# Tuning a minibinder against a barstar domain protein

The starting design is a 63-residue minibinder with three helices, modelled against a barstar (barnase inhibitor) domain-containing protein from Gammaproteobacteria. Its second helix makes most of the interface, with support from the other two. All structures and binding effects described here come from computational prediction, and none from a bench experiment.

Target sequence: MAEVTYKISFNYTDFYNLDLDLEELGDTLDETLGEDEFYSYSWDNISLKDYWVDIGAKFVDVGLNNNANPDITTWNGANLVLSPHAYDKLKNHLSSLGEFLPLTINNQTYFVFNCLNTVQADKSVSEADIVDNLWMGVKSIGFDERSVKDNLIFKSKFDRCSALYCGDKFKSLVEELDLKGLIFNKDLLTSF

Starting binder: MSEEEEAAKRRFIELIVERFGDPKTPEGRAKIIVEAQEHQNFLSAYKKVRISNEDIRELVDAL

Co-folded model of the target and the binder:
Amino acid sequence: MAEVTYKISFNYTDFYNLDLDLEELGDTLDETLGEDEFYSYSWDNISLKDYWVDIGAKFVDVGLNNNANPDITTWNGANLVLSPHAYDKLKNHLSSLGEFLPLTINNQTYFVFNCLNTVQADKSVSEADIVDNLWMGVKSIGFDERSVKDNLIFKSKFDRCSALYCGDKFKSLVEELDLKGLIFNKDLLTSF
Amino acid sequence: MSEEEEAAKRRFIELIVERFGDPKTPEGRAKIIVEAQEHQNFLSAYKKVRISNEDIRELVDAL
Repeated sequence: MAEVTYKISFNYTDFYNLDLDLEELGDTLDETLGEDEFYSYSWDNISLKDYWVDIGAKFVDVGLNNNANPDITTWNGANLVLSPHAYDKLKNHLSSLGEFLPLTINNQTYFVFNCLNTVQADKSVSEADIVDNLWMGVKSIGFDERSVKDNLIFKSKFDRCSALYCGDKFKSLVEELDLKGLIFNKDLLTSF
Repeated sequence: MSEEEEAAKRRFIELIVERFGDPKTPEGRAKIIVEAQEHQNFLSAYKKVRISNEDIRELVDAL
């Protein structure tokens, strides 16, 4: 049976959006990590652990009357953000695939999961979307079935490490643990 | 902030809007904001133009 690939996004319809400002974070880390390195950290697959400091964030409504905190959400494409509960349930599954960086929200310790696990896309079914030298994502992206089966959660340099992908194993794990906040999308085409 | 930087931010938001929805509906606005946030560090990395979450909301609301 072929392994289905999912793009991981968050449910901003039912749950608050994470407000962690990339520029504020970059300024905070500038004392230890160069600004240019920070703004390309995911694409360059850079570990942030040795540079990370305490930083706060908040959950906000994006105008859809969001009124619940997610158990788990995404941030800046190729990161998860885990509640204390989600971290306790997922840390042993994810620890070999990236790093956990503490984030304070409402006096609780959440964790940014910076994914450091990369998988090469199948170029025969993948096409980038670049306009005026600005990367706007992909028109399509695909992965070999074995790569999806062998990698619980991953990112890819083909889309400049701007999204997280998984197969059925991670999707089933999140559902079995009843962790709310993520959407698993089988349609690996951007909306055009 | 230079005129070039402001133009780059506006162009970035225009490209997001073109792909993801109608900024004049609550659902479209939310999607545009979310997608702009997902893409914002690429504007910084390649154009050396930083766009904050506040910039995104302001530019979207001006449409």

Along binder helix 2, Ala30 nestles against target Tyr12, Val62 and Leu64, while Glu38 hydrogen-bonds to the backbone of target Gly77. Further on, binder Phe42 rests against target Trp135, Arg160 and Ser162. Helix 1 brings hydrophobic side chains to target Val131, Leu134 and Met136. The loop after helix 2 forms salt bridges with acidic target residues, and Asn53 of helix 3 hydrogen-bonds to target Asp19 and Asp21.

Each round mutates the current lead, the best design so far, and is judged against it.

## Round 1: Ser44→Gly

Ser44→Gly, in helix 2, is predicted to leave binding about the same, so the starting design remains the current lead. Serine lies against target Tyr39, which glycine only grazes. That small contact appears to contribute little.

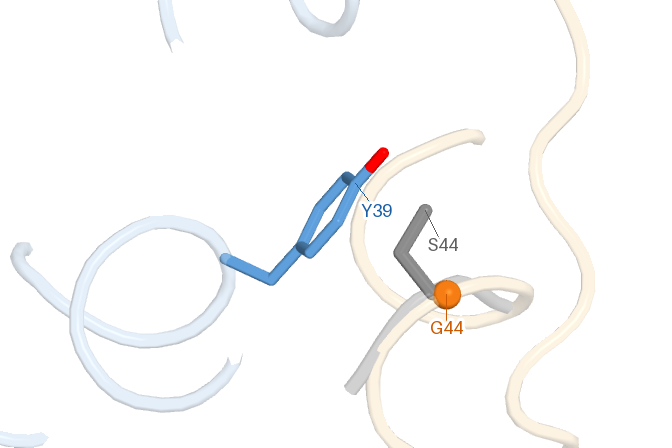
Ser44→Gly beside target Tyr39, with the old side chain in gray, the new residue in orange and the target in blue. Here and below, any dashes link polar atoms that lie close in one sampled model; the text follows the consensus of the predictions, so the two can differ.

## Round 2: Arg19→Asn + Ala30→Leu

Together, Arg19→Asn + Ala30→Leu are predicted to diminish binding sharply, and both are dropped. In helix 1, position 19 gives up a salt bridge to target Asp129 and contact with Met136, instead touching target Phe192 and hydrogen-bonding to its backbone. Binder Leu30 meets target Val62 and Gly63 but loses Tyr12 and Leu64. Leucine may be too large for the alanine's site, though either mutation could be responsible.

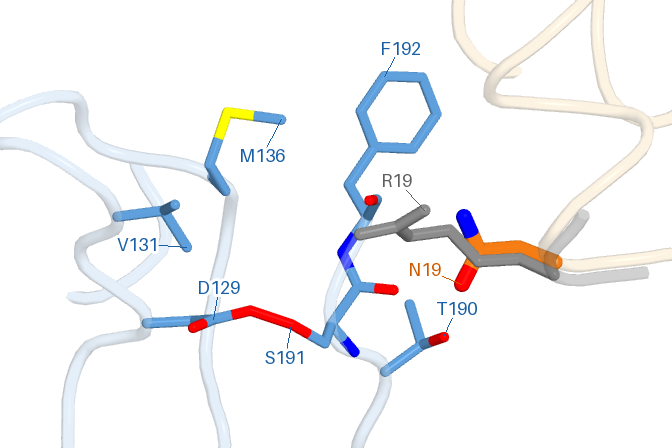
Arg19→Asn with target Asp129, Met136, Phe192 and their neighbours.

## Round 3: Glu38→Phe

Glu38→Phe is predicted to diminish binding and is not kept. The ring touches target Gly77, Ser162 and Ser191, but the hydrogen bond to the Gly77 backbone disappears. A plausible reading is that added bulk cannot compensate for taking a partner away from a polar backbone group.

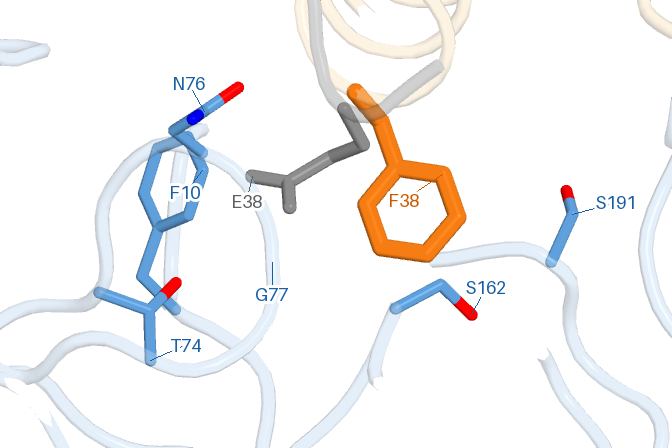
Glu38→Phe among target residues including Gly77, Ser162 and Ser191.

## Round 4: Tyr46→Asn

Predicted binding holds steady with Tyr46→Asn, and the current lead stays. Near the end of helix 2, the tyrosine leans on target Trp43 and Arg160. Asparagine instead touches target Leu134 and hydrogen-bonds to the Trp135 backbone, apparently an even exchange.

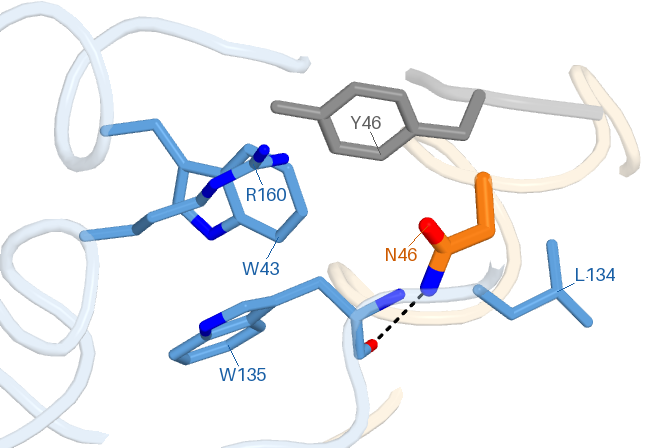
Tyr46→Asn with target Trp43, Leu134, Trp135 and Arg160.

## Round 5: Ser44→Tyr

Ser44→Tyr is predicted to boost binding, and this design becomes the current lead. Where serine reaches only target Tyr39, tyrosine also lies against target Glu35 and Asp36 and hydrogen-bonds to both. The gain probably reflects how well it suits this acidic helix: the ring offers a broad surface, and the hydroxyl can donate a hydrogen bond to a carboxylate. Elsewhere, binder Val34 and Glu35 pick up contacts with target Phe192.

Removing this side chain made little difference in round 1. A dispensable residue can therefore mark a site with room for improvement.

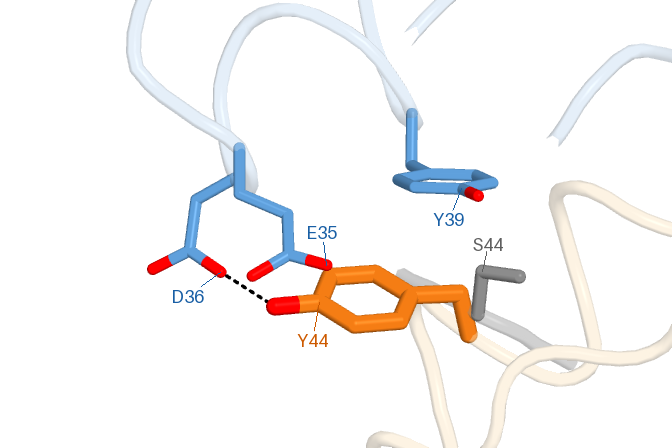
Ser44→Tyr with target Glu35, Asp36 and Tyr39.

## Round 6: Ala45→Lys

Ala45→Lys has little predicted effect on binding and is set aside. This helix 2 alanine has no lasting contact with the target, whereas lysine reaches target Ser40 and Trp43. Meanwhile, binder Leu15 and Ile16 lose touch with target Val131 and Met136, respectively, which may cancel any benefit.

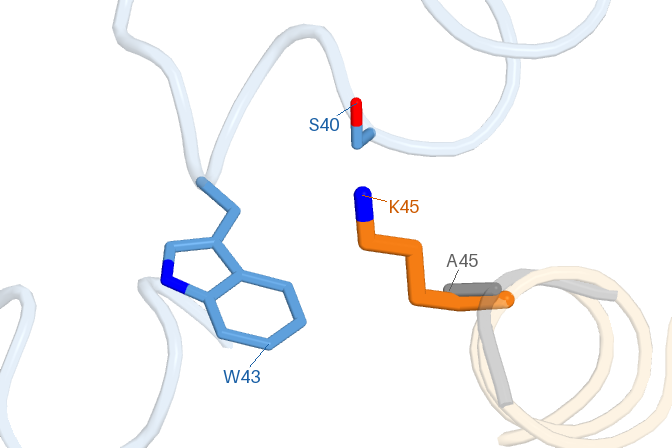
Ala45→Lys beside target Ser40 and Trp43.

## Round 7: Phe42→Ile + Lys48→Gln

With Phe42→Ile + Lys48→Gln, predicted binding is essentially unchanged, and neither is carried forward. Isoleucine keeps the contacts with target Trp135 and Arg160 but loses Ser162. In the binder's loop, glutamine only brushes target Asp36, with which lysine forms a salt bridge. Neither the ring nor that bridge seems essential here, although a paired test can hide opposing effects.

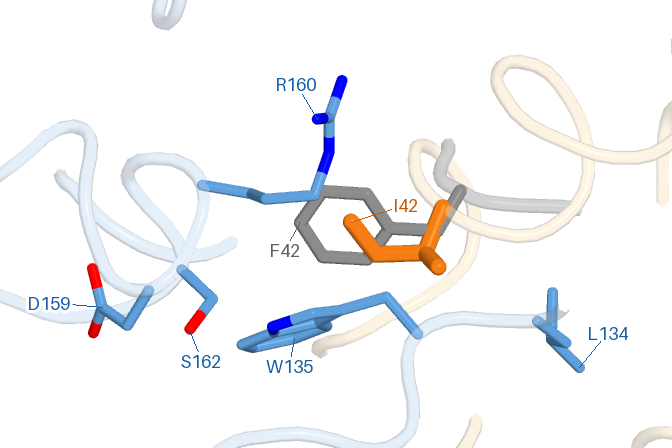
Phe42→Ile among target residues including Trp135, Arg160 and Ser162.

## Round 8: Gln40→Met + Tyr46→Glu

Gln40→Met + Tyr46→Glu is predicted neither to boost nor to diminish binding appreciably, so the current lead stands. In helix 2, methionine touches target Leu22 just as glutamine does. Binder Tyr46 by now contacts target Trp43 and Asn133 through Trp135, and hydrogen-bonds to Arg160. Glutamate retains target Leu134 and forms a salt bridge with Arg160, so charge pairing may make up for the lost ring surface.

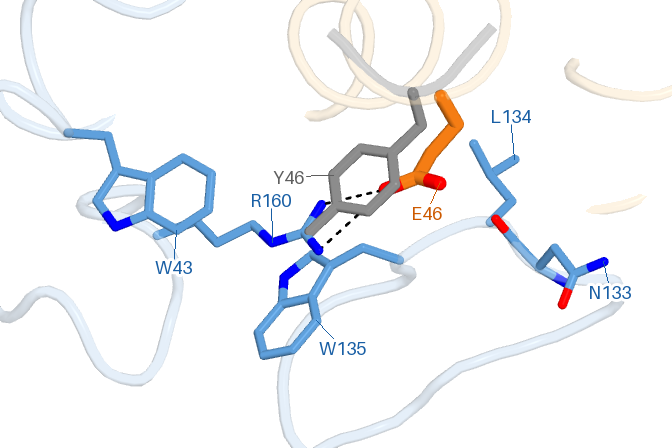
Tyr46→Glu with target Trp43, Asn133, Leu134, Trp135 and Arg160.

## Round 9: Glu38→Tyr + Asn53→His

Binding is predicted to stay level with Glu38→Tyr + Asn53→His, and the pair is not adopted. Tyrosine adds contacts with target Phe10 and Trp75 while keeping a hydrogen bond to the Gly77 backbone. Histidine preserves the bonds to target Asp19 and Asp21. The contrast with round 3 suggests that position 38 accepts a ring if hydrogen bonding survives, though the surrounding binder sequence also differs.

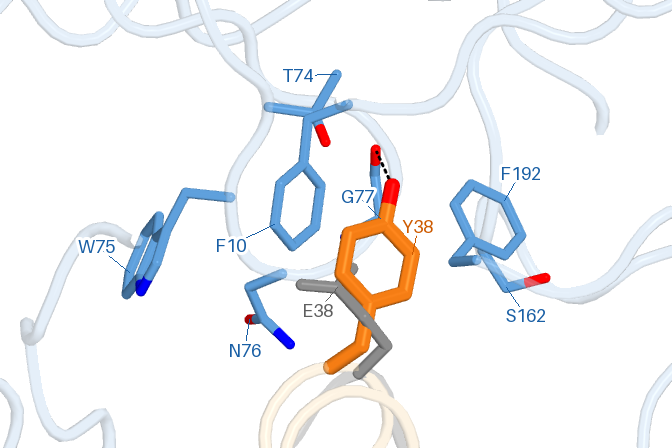
Glu38→Tyr with nearby target residues including Phe10, Trp75, Asn76 and Gly77.

## Round 10: Glu38→Gln + Tyr44→Gly

The combination Glu38→Gln + Tyr44→Gly is predicted to diminish binding and is discarded. Glutamine still hydrogen-bonds to target Gly77, though no longer to Asn76. Glycine surrenders the contacts with target Glu35 and Asp36 and scarcely reaches Tyr39. Given round 5, losing the tyrosine is the likelier cause, but the glutamine is not tested alone.

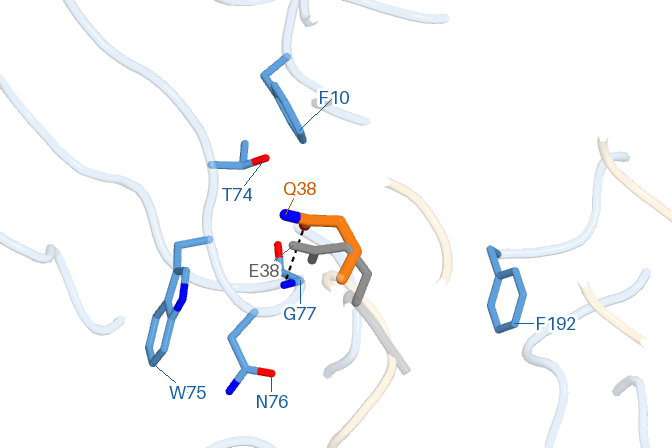
Glu38→Gln among target Phe10, Trp75, Asn76, Gly77 and their neighbours.

## Round 11: Phe12→Asp + Phe42→Glu

Introducing Phe12→Asp + Phe42→Glu is predicted to diminish binding, so both phenylalanines stay. In helix 1, Phe12 only skims target Leu134, and aspartate finds no stable partner. Glutamate at 42 keeps target Trp135 but loses Ser162 and Arg160, despite the arginine's opposite charge. Helix 1 also loses contacts with target Val131, Asp132 and Met136. Placing carboxylates near this partly hydrophobic surface is probably costly, because they are better solvated in water.

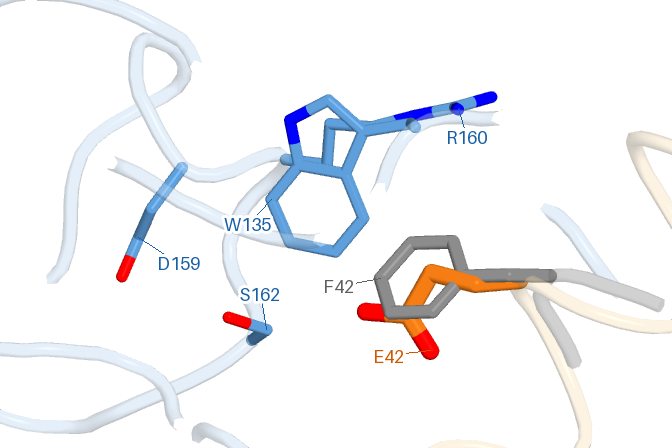
Phe42→Glu with target Trp135, Asp159, Arg160 and Ser162.

## Round 12: Arg19→Tyr + Phe42→Trp

Arg19→Tyr + Phe42→Trp is predicted to boost binding, and both join Tyr44 in the current lead. Binder Tyr19 gives up the salt bridge to target Asp129, keeps Met136 and adds Ser191 and Phe192. Binder Trp42 leaves target Arg160 and Ser162 for Leu134, Met136 and Phe192. It also hydrogen-bonds to the target's Trp135 backbone, something an indole NH can do and a phenyl ring cannot.

Binder Leu15, Ile16 and Phe20 now gather on target Phe192 too. This hydrophobic cluster plausibly outweighs the lost salt bridges, including binder Arg11 to target Asp132. Each mutation's share of the gain is unknown.

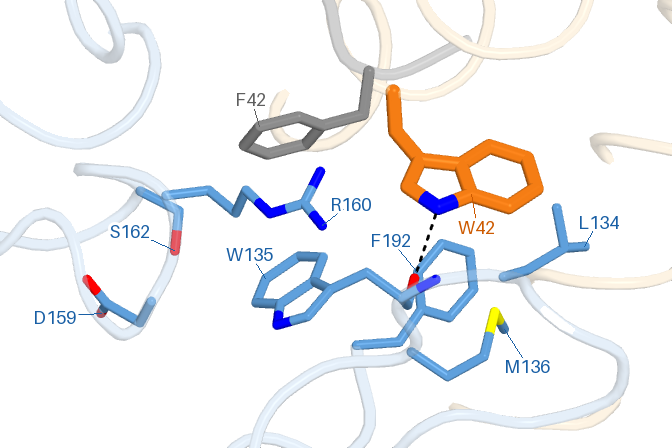
Phe42→Trp with target residues including Leu134, Trp135, Met136 and Phe192.

## Round 13: Ala30→Asn + Asn53→Pro

Ala30→Asn + Asn53→Pro is predicted to diminish binding greatly and is rejected. Asparagine at 30 keeps the alanine's partners and adds a hydrogen bond to the backbone of target Gly63, so its contacts reveal no obvious fault. Proline, lacking both a backbone NH and a polar side chain, loses the hydrogen bonds to target Asp19 and Asp21. Binder Asn41 also loses its bonds to target Tyr39 and Asn76, as does binder Tyr44 with target Asp36. Lost polar anchoring, crowding at position 30, or both could explain the result.

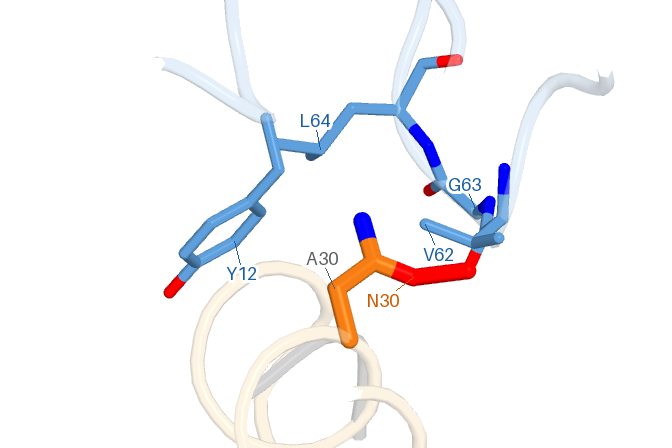
Ala30→Asn with target Tyr12, Val62, Gly63 and Leu64.

## Round 14: Ile16→Val + His39→Arg

Little changes in predicted binding with Ile16→Val + His39→Arg, and the current lead is retained. The shorter valine nearly loses touch with target Phe192. In helix 2, arginine keeps the histidine's interactions with that residue and adds a hydrogen bond to the backbone of target Ser191. Binder Asn41 again loses its bonds, suggesting that their loss alone does not explain round 13.

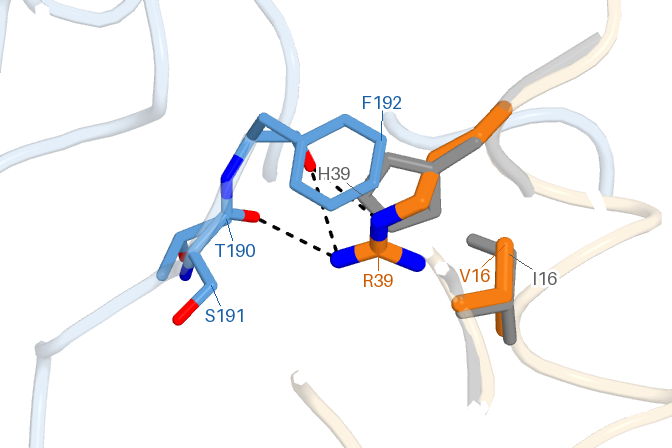
His39→Arg + Ile16→Val with target Thr190, Ser191 and Phe192.

## Round 15: Ile16→Val

On its own, Ile16→Val is predicted to leave binding much as it is, and it is not kept. Trimming a methyl group loosens the contact with target Phe192, so that carbon seems peripheral to the cluster. This also implies that His39→Arg has little effect in round 14.

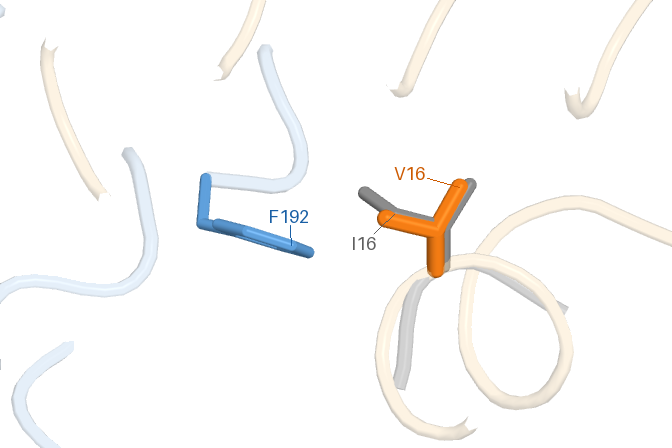
Ile16→Val beside target Phe192.

## Round 16: Ala30→Leu + Asn53→Tyr

The pair Ala30→Leu + Asn53→Tyr is predicted to diminish binding severely, leaving the current lead in place. Leucine still touches target Tyr12, Val62 and Leu64. Tyrosine keeps its backbone bond to target Asp21 but loses the bond to Asp19, and binder Asn41 again sheds its hydrogen bonds. Crowding by a larger residue at 30 would fit rounds 2 and 13 too, but the contacts do not establish it, and the change at 53 may contribute.

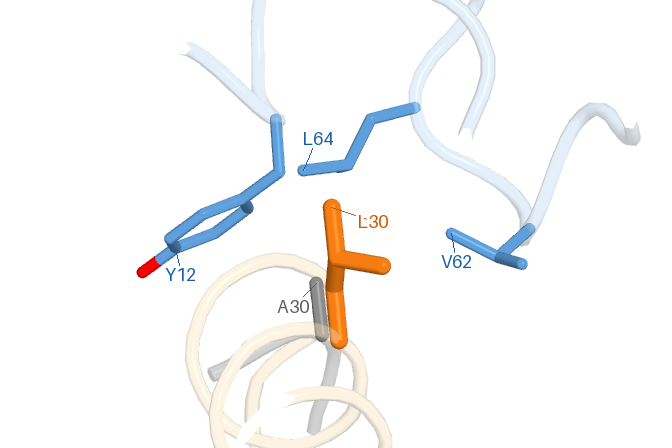
Ala30→Leu with target Tyr12, Val62 and Leu64.

## The final design: Arg19→Tyr + Phe42→Trp + Ser44→Tyr

The best design is the one from round 12. Together, its three mutations are predicted to boost binding greatly over the start, and its interface is modelled with confidence.

Final binder: MSEEEEAAKRRFIELIVEYFGDPKTPEGRAKIIVEAQEHQNWLYAYKKVRISNEDIRELVDAL

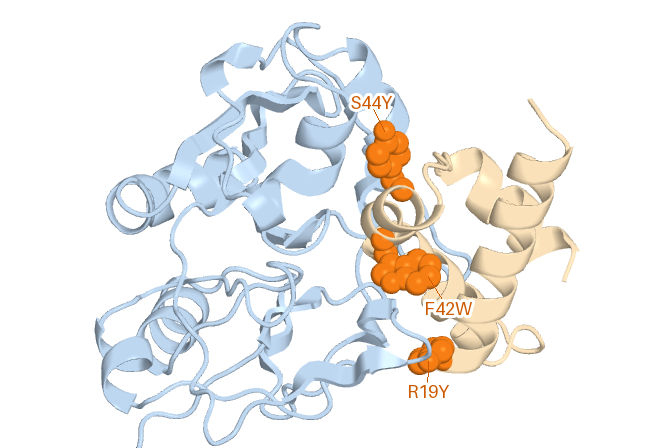
The whole final complex, with the target in pale blue, the binder in pale orange and the side chains that differ from the start as orange spheres.

## What this target wants from a binder

The predictions favor aromatic side chains that can also hydrogen-bond, in two regions. Binder Tyr44 suits the target helix bearing Glu35, Asp36 and Tyr39, and is the only gain traced to a single mutation. Binder Tyr19 and Trp42, favored as a pair, join the hydrophobic face of helix 1 around target Met136 and Phe192.

They also favor keeping polar anchors: a residue at binder position 38 that hydrogen-bonds to target Gly77, and asparagine or histidine at 53 to engage target Asp19 and Asp21. Alanine is the safest choice at binder position 30, since every large predicted loss includes a bigger residue there, though always alongside another mutation.

The changes to avoid are phenylalanine at 38, removal of the tyrosine at 44, and acidic residues at 12 and 42 together. Binder positions 16, 39, 40, 45, 46 and 48 tolerate the substitutions tried, without a predicted gain.